Designing a minibinder for a DUF5830 family protein

The target is a DUF5830 family protein from an unclassified Haladaptatus.

Target sequence: MPTRDTVELGVELLSKLELEELTLAEAIDRIETITTNPATTREILDIAEMRGVIERDGTLLRPQSGNYVKFESEVVTKEGEFTCRRCNAAITTGYFIKMQAGELGPFGSSCIRKVTGRD

Starting binder sequence: MLLKILEKIVNKAEKKVEASENNEGDIEEVMIENYVKLRKEVKKSAPKSEKERAKMLDFFQDLANLFDEETEEDPEKFFKKLRKLVKKYEKQ

Structure prediction before any mutation:
Amino acid sequence: MPTRDTVELGVELLSKLELEELTLAEAIDRIETITTNPATTREILDIAEMRGVIERDGTLLRPQSGNYVKFESEVVTKEGEFTCRRCNAAITTGYFIKMQAGELGPFGSSCIRKVTGRD
Amino acid sequence: MLLKILEKIVNKAEKKVEASENNEGDIEEVMIENYVKLRKEVKKSAPKSEKERAKMLDFFQDLANLFDEETEEDPEKFFKKLRKLVKKYEKQ
């Protein structure tokens, strides 16, 4: 799997979070829907901070973009047999986020809200 | 056995932190690696029942709380608490 595409997808995910702040663990948990490689996880966090996508205060992170996922135009659904990338549950409707760096998913309906921070 | 695998991950992380001396960037990298690897190994155990899955999720929440509370300032205290958490998970 190309590391550069994975890094850009992770940074873009962080830029689209609908959260005023989150903890480092909460950010890593979301990055895990993209990669479980620790070096890549650290690179995503470092590049996101360097680009100003997030600000950090210890283990507290604040997304800076405000360009949230638009569920009406940037989320697509597919029917099938899927495993949710966040919780590993079997699902029959998969939700996918279309981003500039690639597509992220599938998720169940509750998990896509949690990943994006949309409550 | 999962406990032995998890304890090995924790022990290796502690040795790496001790070897990092005063480099906060290196310590954080080790802590992130440790956190991700522990979650990965527990997920590999593939809990099949709702009860086993609930125990896994409780462990993940406790792990996340510990990681966010302790990772920056007192590694010795962090690893002591982490070993207790890993042993608690395996005893359930």

All structures and outcomes here come from computed predictions, and none is a measurement of binding.

1. Problem: Is the E28M, R39P mutant predicted to bind better than the starting design? Solution: No, it is predicted to be far worse. In the binder's helix 2, E28 forms a salt bridge with target R56, while R39 pairs with target D29 and E32. M28 rests against target L45 and R56 without a compensating charge, and P39 only grazes target E32. The binder shifts, and its F67 leaves target L24, A25 and I28. Lost charge pairs and a proline within a helix could both contribute.

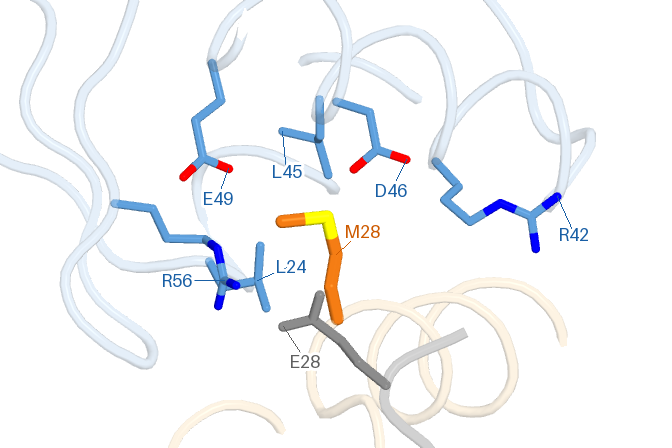
E28M near target L24, R42, L45, D46, E49 and R56, with the old side chain in gray, the new one in orange and target residues in blue. In every panel, a dashed line is a polar contact in that particular model; the text follows the consensus of the predictions, so the two can differ.

2. Problem: Does K40H with F67H favour binding or disfavour it? Solution: The pair strongly disfavours predicted binding. In the binder's helix 2, H40 touches target T36 much as the lysine does. In helix 3, F67 lies against target L24, A25 and I28, whereas H67 finds no lasting partner, and neighbouring binder D68 loses some of its contact with target A25 and T59. Histidine is probably too polar for this hydrophobic patch, although K40H may share the blame.

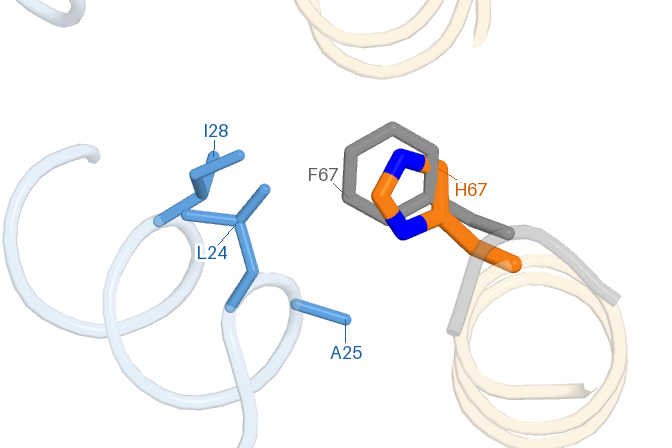
F67H beside target L24, A25 and I28.

3. Problem: Estimate whether E28D with F67M improves, impairs or maintains binding. Solution: The pair is expected to impair it. Binder D28 keeps the salt bridge to target R56 despite its shorter reach. Binder M67 still meets target L24 and A25, but no longer I28. A less favourable bridge geometry or the cost of ordering a flexible methionine might be responsible; the contacts alone do not settle it.

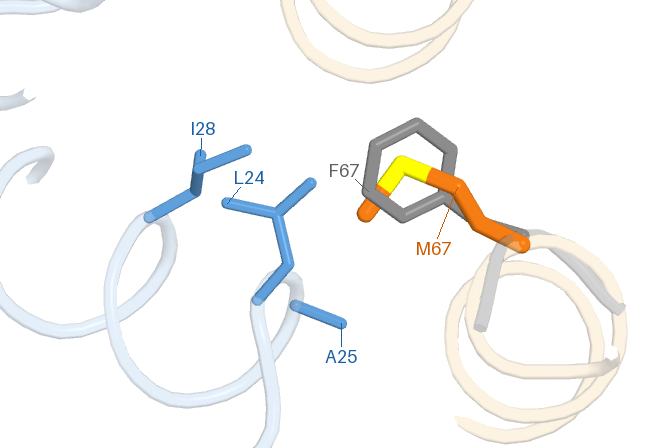
F67M with target L24, A25 and I28.

4. Problem: What happens to affinity when E28D and Y35I are introduced into the binder? Solution: Predicted affinity falls sharply. In the starting design, Y35 of helix 2 lays its ring against target A25 and I28 and hydrogen bonds to target D29. Isoleucine is shorter, branched near the backbone and has no hydroxyl, so it plausibly fills that role poorly. The mutant cannot be placed reliably on the target, which leaves its contacts and the share due to E28D unknown.

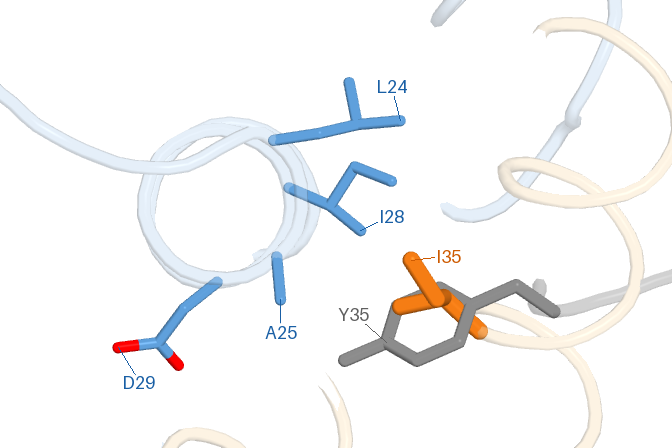
Y35I near target L24, A25, I28 and D29.

5. Problem: Is the R53E, F67N mutant predicted to be the better binder? Solution: No, it is predicted to be much worse, and its binding position is uncertain. Both mutations lie in the binder's helix 3. R53E reverses the charge of a residue that hydrogen bonds to the backbone of target C87. F67N offers a small polar amide to target L24, A25 and I28, which probably suits these nonpolar side chains no better than histidine does.

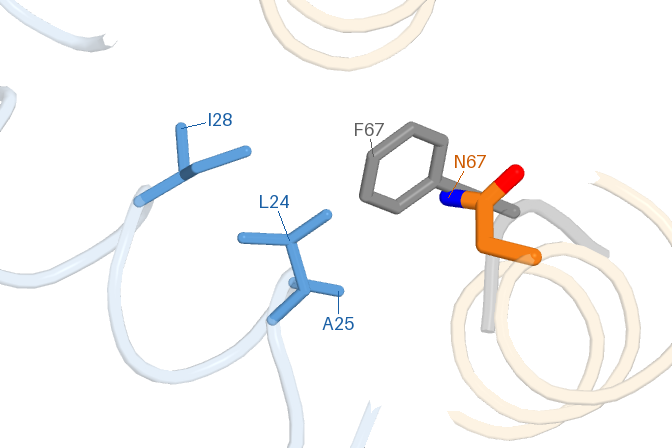
F67N alongside target L24, A25 and I28.

6. Problem: Do R39E and F67K together favour binding or disfavour it? Solution: They heavily disfavour it in the prediction. No dependable complex emerges, so any explanation rests on the old contacts. R39E puts a negative charge where the binder pairs with the acidic target residues D29 and E32, and F67K brings a positive charge to the hydrophobic patch. Either repulsion or the cost of burying a charge could account for the loss.

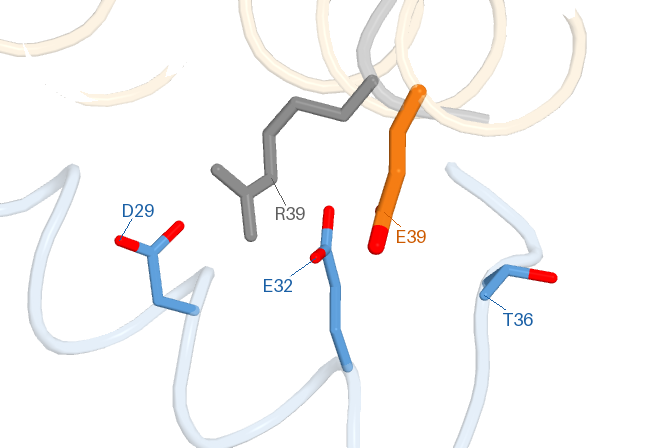
R39E, overlaid on the earlier design's pose, with target D29, E32 and T36.

7. Problem: Estimate whether E28Y with E72L improves, impairs or maintains binding. Solution: The pair is predicted to impair it severely, with no trustworthy placement on the target. Tyrosine cannot reproduce the salt bridge from binder E28 to target R56. Binder E72, in a loop, sits against target G58 and hydrogen bonds to the backbone of target T59, a bond that a leucine side chain cannot make. This edge of the site may prefer polar partners.

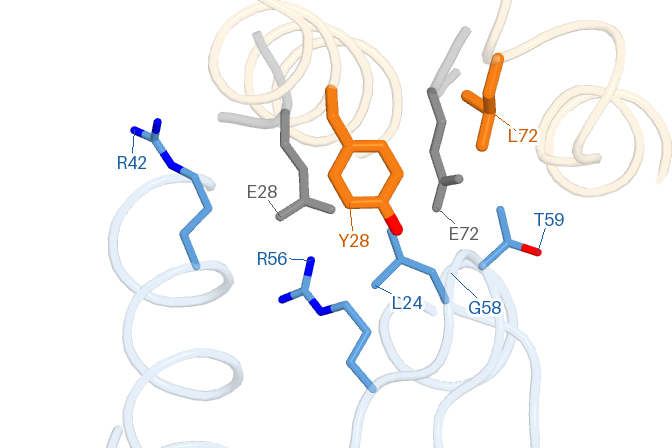
E28Y and E72L with target L24, R42, R56, G58 and T59.

8. Problem: What happens to affinity when the binder takes on Y35F and E41D? Solution: Computed affinity falls, and the starting design remains the best so far. Binder F35 keeps the ring contacts with target A25 and I28 but lacks the hydroxyl that bonds to target D29. Binder position 41, also in helix 2, has no regular contact with the target as either acid. The missing hydrogen bond is the likelier cause, though aspartate could also weaken the helix.

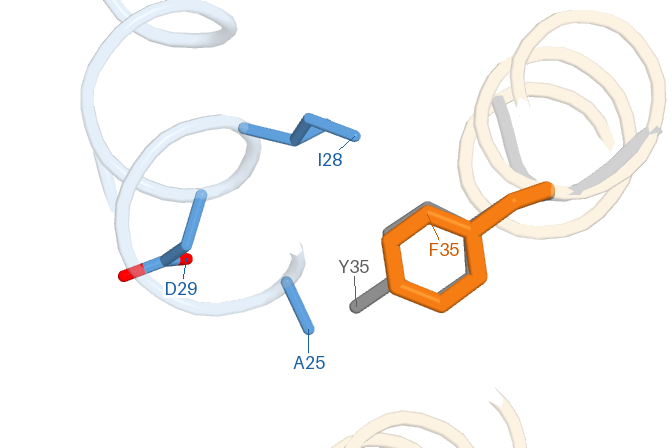
Y35F next to target A25, I28 and D29.

9. Problem: Is the E29A, E33D mutant predicted to be the better binder? Solution: Yes, it is predicted to be better, and both mutations are carried forward. In the binder's helix 2, E29 only brushes target R42, whereas A29 settles against it. Binder D33 keeps the contact that E33 makes with target P38 and adds a salt bridge to target R42. The shorter acid seems well placed for this arginine, and the alanine may make room for it, but their effects are not separated.

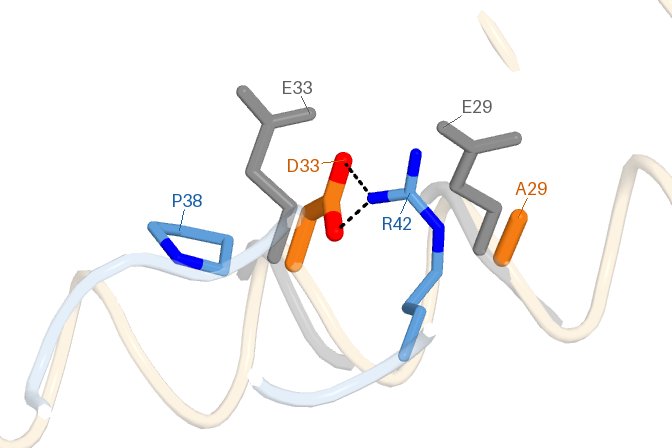
E33D and E29A beside target P38 and R42.

10. Problem: Does adding E28Q and L57M to the best design so far favour binding or disfavour it? Solution: Neither, it seems: predicted binding is about the same, and the mutant is not kept. Binder Q28 trades the salt bridge with target R56 for a hydrogen bond, touches target L24 and bonds to the backbone of target G58. These contacts may offset the lost charge. Binder position 57, in helix 3, has no steady partner either way, while binder R53 loses its bond to target C87.

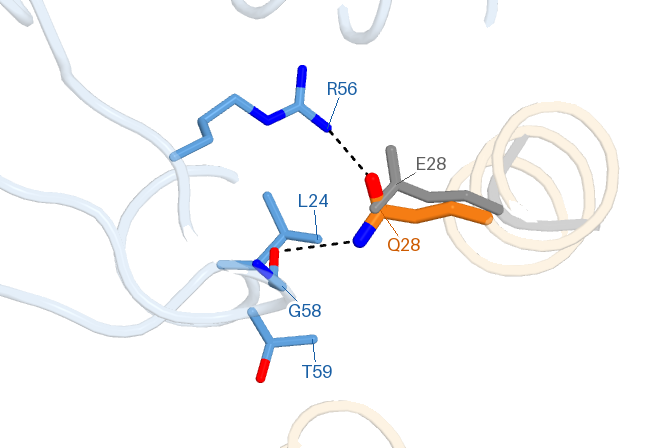
E28Q among target L24, R56, G58 and T59.

11. Problem: Estimate whether I32L with K43D improves, impairs or maintains binding. Solution: The pair is expected to impair it greatly, and the modelled complex is too uncertain to read. Binder I32, in helix 2, nestles among target L24, I28 and R42, where leucine's different branching may fit badly. Further along that helix, K43 lies at the fringe of target E32, R86 and N88, and an aspartate there could be repelled by E32. Either mutation could be responsible.

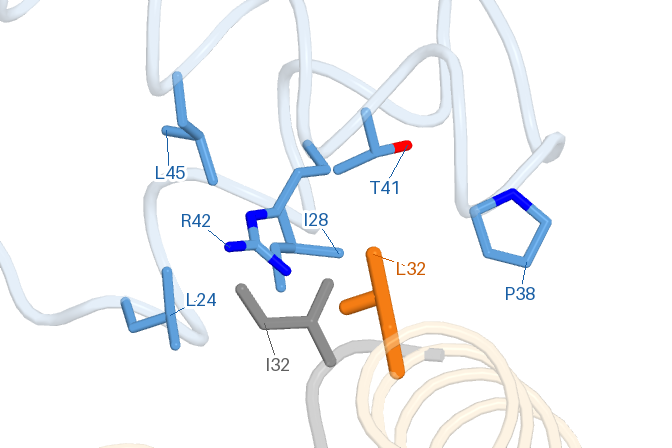
I32L with target L24, I28, P38, T41, R42 and L45.

12. Problem: What happens to affinity when L57M and F67L are introduced? Solution: Predicted affinity rises, and this mutant becomes the best design so far. Binder L67 keeps contact with target L24 and A25 while giving up I28, and binder D68 gains a hydrogen bond to the backbone of target L24. A compact hydrophobic residue may let helix 3 seat more closely. Methionine at 67 also loses target I28, so that loss alone seems not to explain mutant 3. Binder M57 has no lasting target contact, making F67L the likelier contributor, though it is not tested alone.

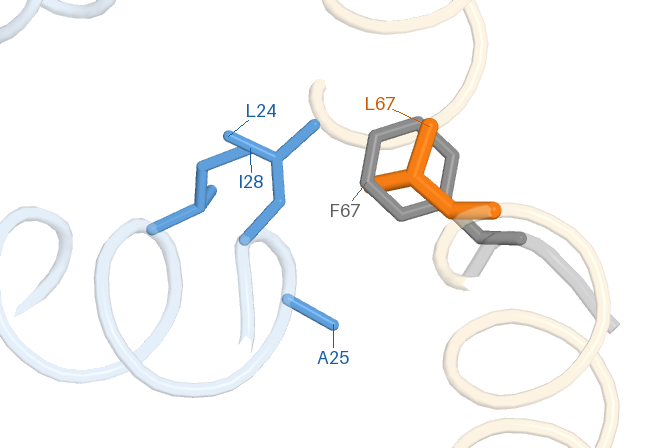
F67L near target L24, A25 and I28.

13. Problem: Is the A29V, V36A mutant predicted to bind better than the best design so far? Solution: No, it is predicted to be worse. In helix 2, the bulkier V29 reaches target P38 and A39 as well as R42, but binder A36 loses valine's contact with target P38 and only skims target E32. Binder I32 exchanges target L24 and R42 for P38 and T41, and binder D33 lies less snugly against target R42. Moving bulk along the helix apparently disturbs the fit, despite a new salt bridge from binder E28 to target R42.

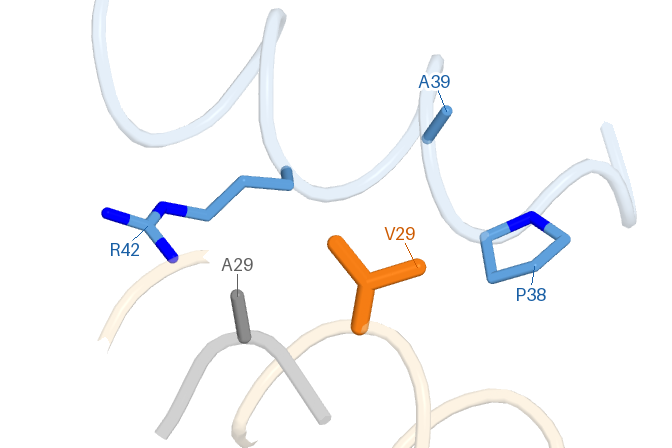
A29V beside target P38, A39 and R42.

14. Problem: Does M31L with A46V favour binding or disfavour it? Solution: Neither, according to the prediction, and the mutations are not carried forward. Binder position 31 is in helix 2 and position 46 is in a loop, and neither engages the target consistently before or after. Conservative changes away from the contact surface appear to be tolerated here.

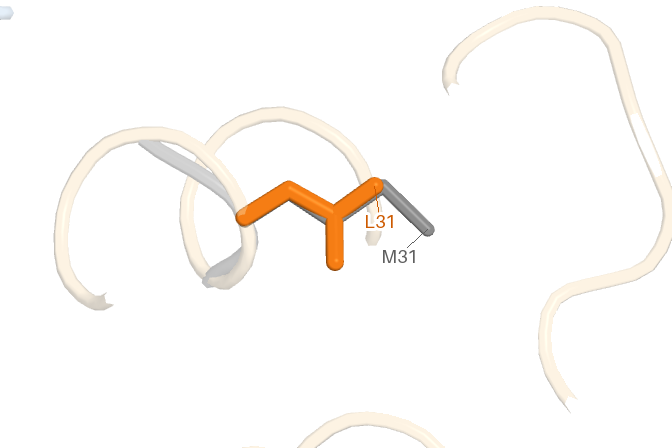
M31L, with no target residue near enough to be drawn.

15. Problem: Estimate whether E28Q with K37L improves, impairs or maintains binding. Solution: The pair is expected to maintain it, so the best design so far is unchanged. Binder Q28 again touches target L24 and hydrogen bonds to target R56 and the G58 backbone. In helix 2, L37 leans on target P38 just as K37 does, suggesting that this contact uses the lysine's carbon chain more than its charge.

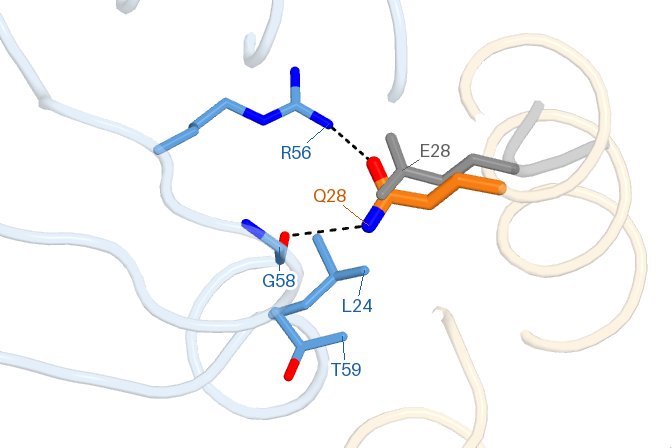
E28Q with target L24, R56, G58 and T59.

16. Problem: What happens to affinity when the binder carries E28L and R39G? Solution: Modelled affinity drops steeply. Binder L28 makes only glancing contact with target L24 and R56, offering neither glutamate's salt bridge nor glutamine's hydrogen bonds. Binder G39 has no side chain to pair with target D29 and E32, and glycine may also loosen helix 2. As in mutant 1, removing polar contacts at both positions probably explains the loss.

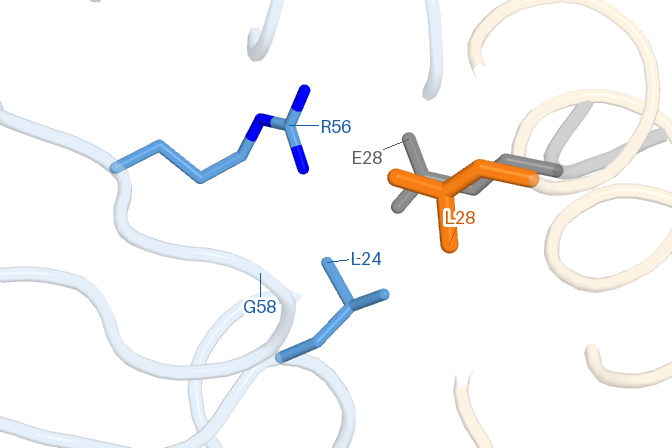
E28L near target L24, R56 and G58.

17. Problem: Is the R39Y, D68F mutant predicted to be the better binder? Solution: No, it is predicted to be far worse. Binder Y39 lies across target I28, D29 and E32 and hydrogen bonds to D29, but cannot form arginine's salt bridges. In helix 3, D68 hydrogen bonds to target T23, to the backbone of target L24 and A25, and through its own backbone to target T59; F68 merely rests on T59. The binder shifts, drawing its I32 away from target L24 and I28. Aromatic bulk seems a poor substitute for these polar interactions.

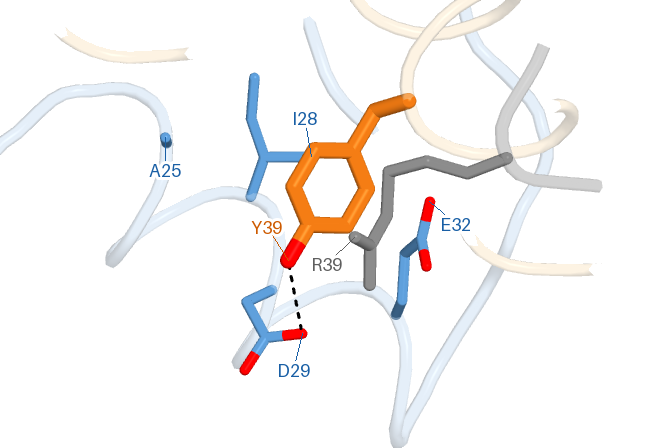
R39Y with target A25, I28, D29 and E32.

18. Problem: Do A29E and D33E together favour binding or disfavour it? Solution: They disfavour predicted binding and are not kept. This mutant restores the starting glutamates of helix 2. Binder E29 still touches target R42, but E33 keeps only target P38 and loses the salt bridge to R42. Binder R39 and K40 also lose close packing with target E32 and T36, respectively. The reversal agrees with mutant 9 and points to the D33 salt bridge, although the two positions again change together.

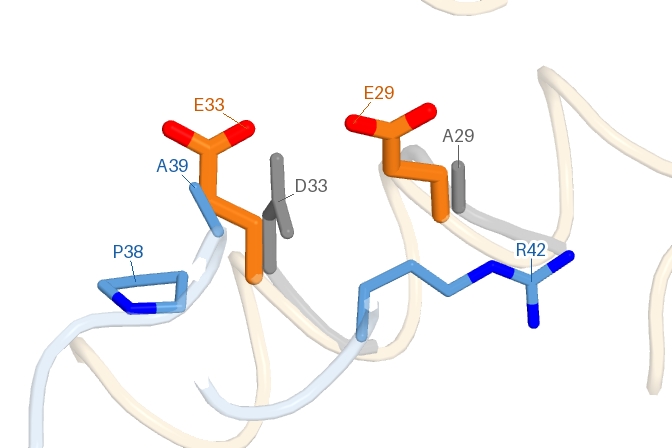
D33E and A29E beside target P38, A39 and R42.

The best design overall is mutant 12, which carries E29A, E33D, L57M and F67L. It is predicted to bind far better than the starting design, and its interface is modelled with confidence.

Final binder sequence: MLLKILEKIVNKAEKKVEASENNEGDIEAVMIDNYVKLRKEVKKSAPKSEKERAKMMDFFQDLANLLDEETEEDPEKFFKKLRKLVKKYEKQ

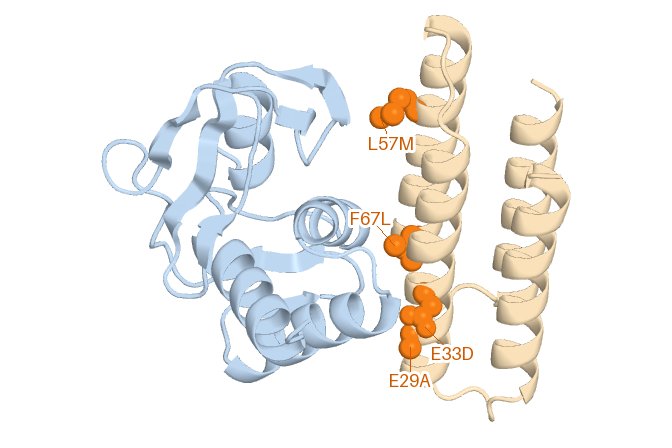
The final complex, with the target in pale blue, the binder in pale orange and the side chains that differ from the start as orange spheres.

The predictions favour a binder that covers target L24, A25 and I28 with well-fitted hydrophobic side chains from helices 2 and 3. On the binder, that means isoleucine at 32, leucine at 67 and tyrosine at 35, whose hydroxyl also reaches target D29. Binder V36 covers target P38, and a small alanine at 29 sits against target R42.

Around this centre, the predictions favour matched polar partners: binder R39 for target D29 and E32, binder K43 for target E32, binder D33 for target R42, and binder D68 for target T23 and the adjoining backbone. Binder position 28 accepts glutamate or glutamine opposite target R56, and positions 31, 37 and 46 appear tolerant of the substitutions tried.

Because the mutations come in pairs, the warnings for individual positions are inferences. The predictions argue against polar or charged residues at binder position 67, hydrophobic ones at 28, replacing Y35, R39 or D68, and reshaping the close fit at 32 and 36.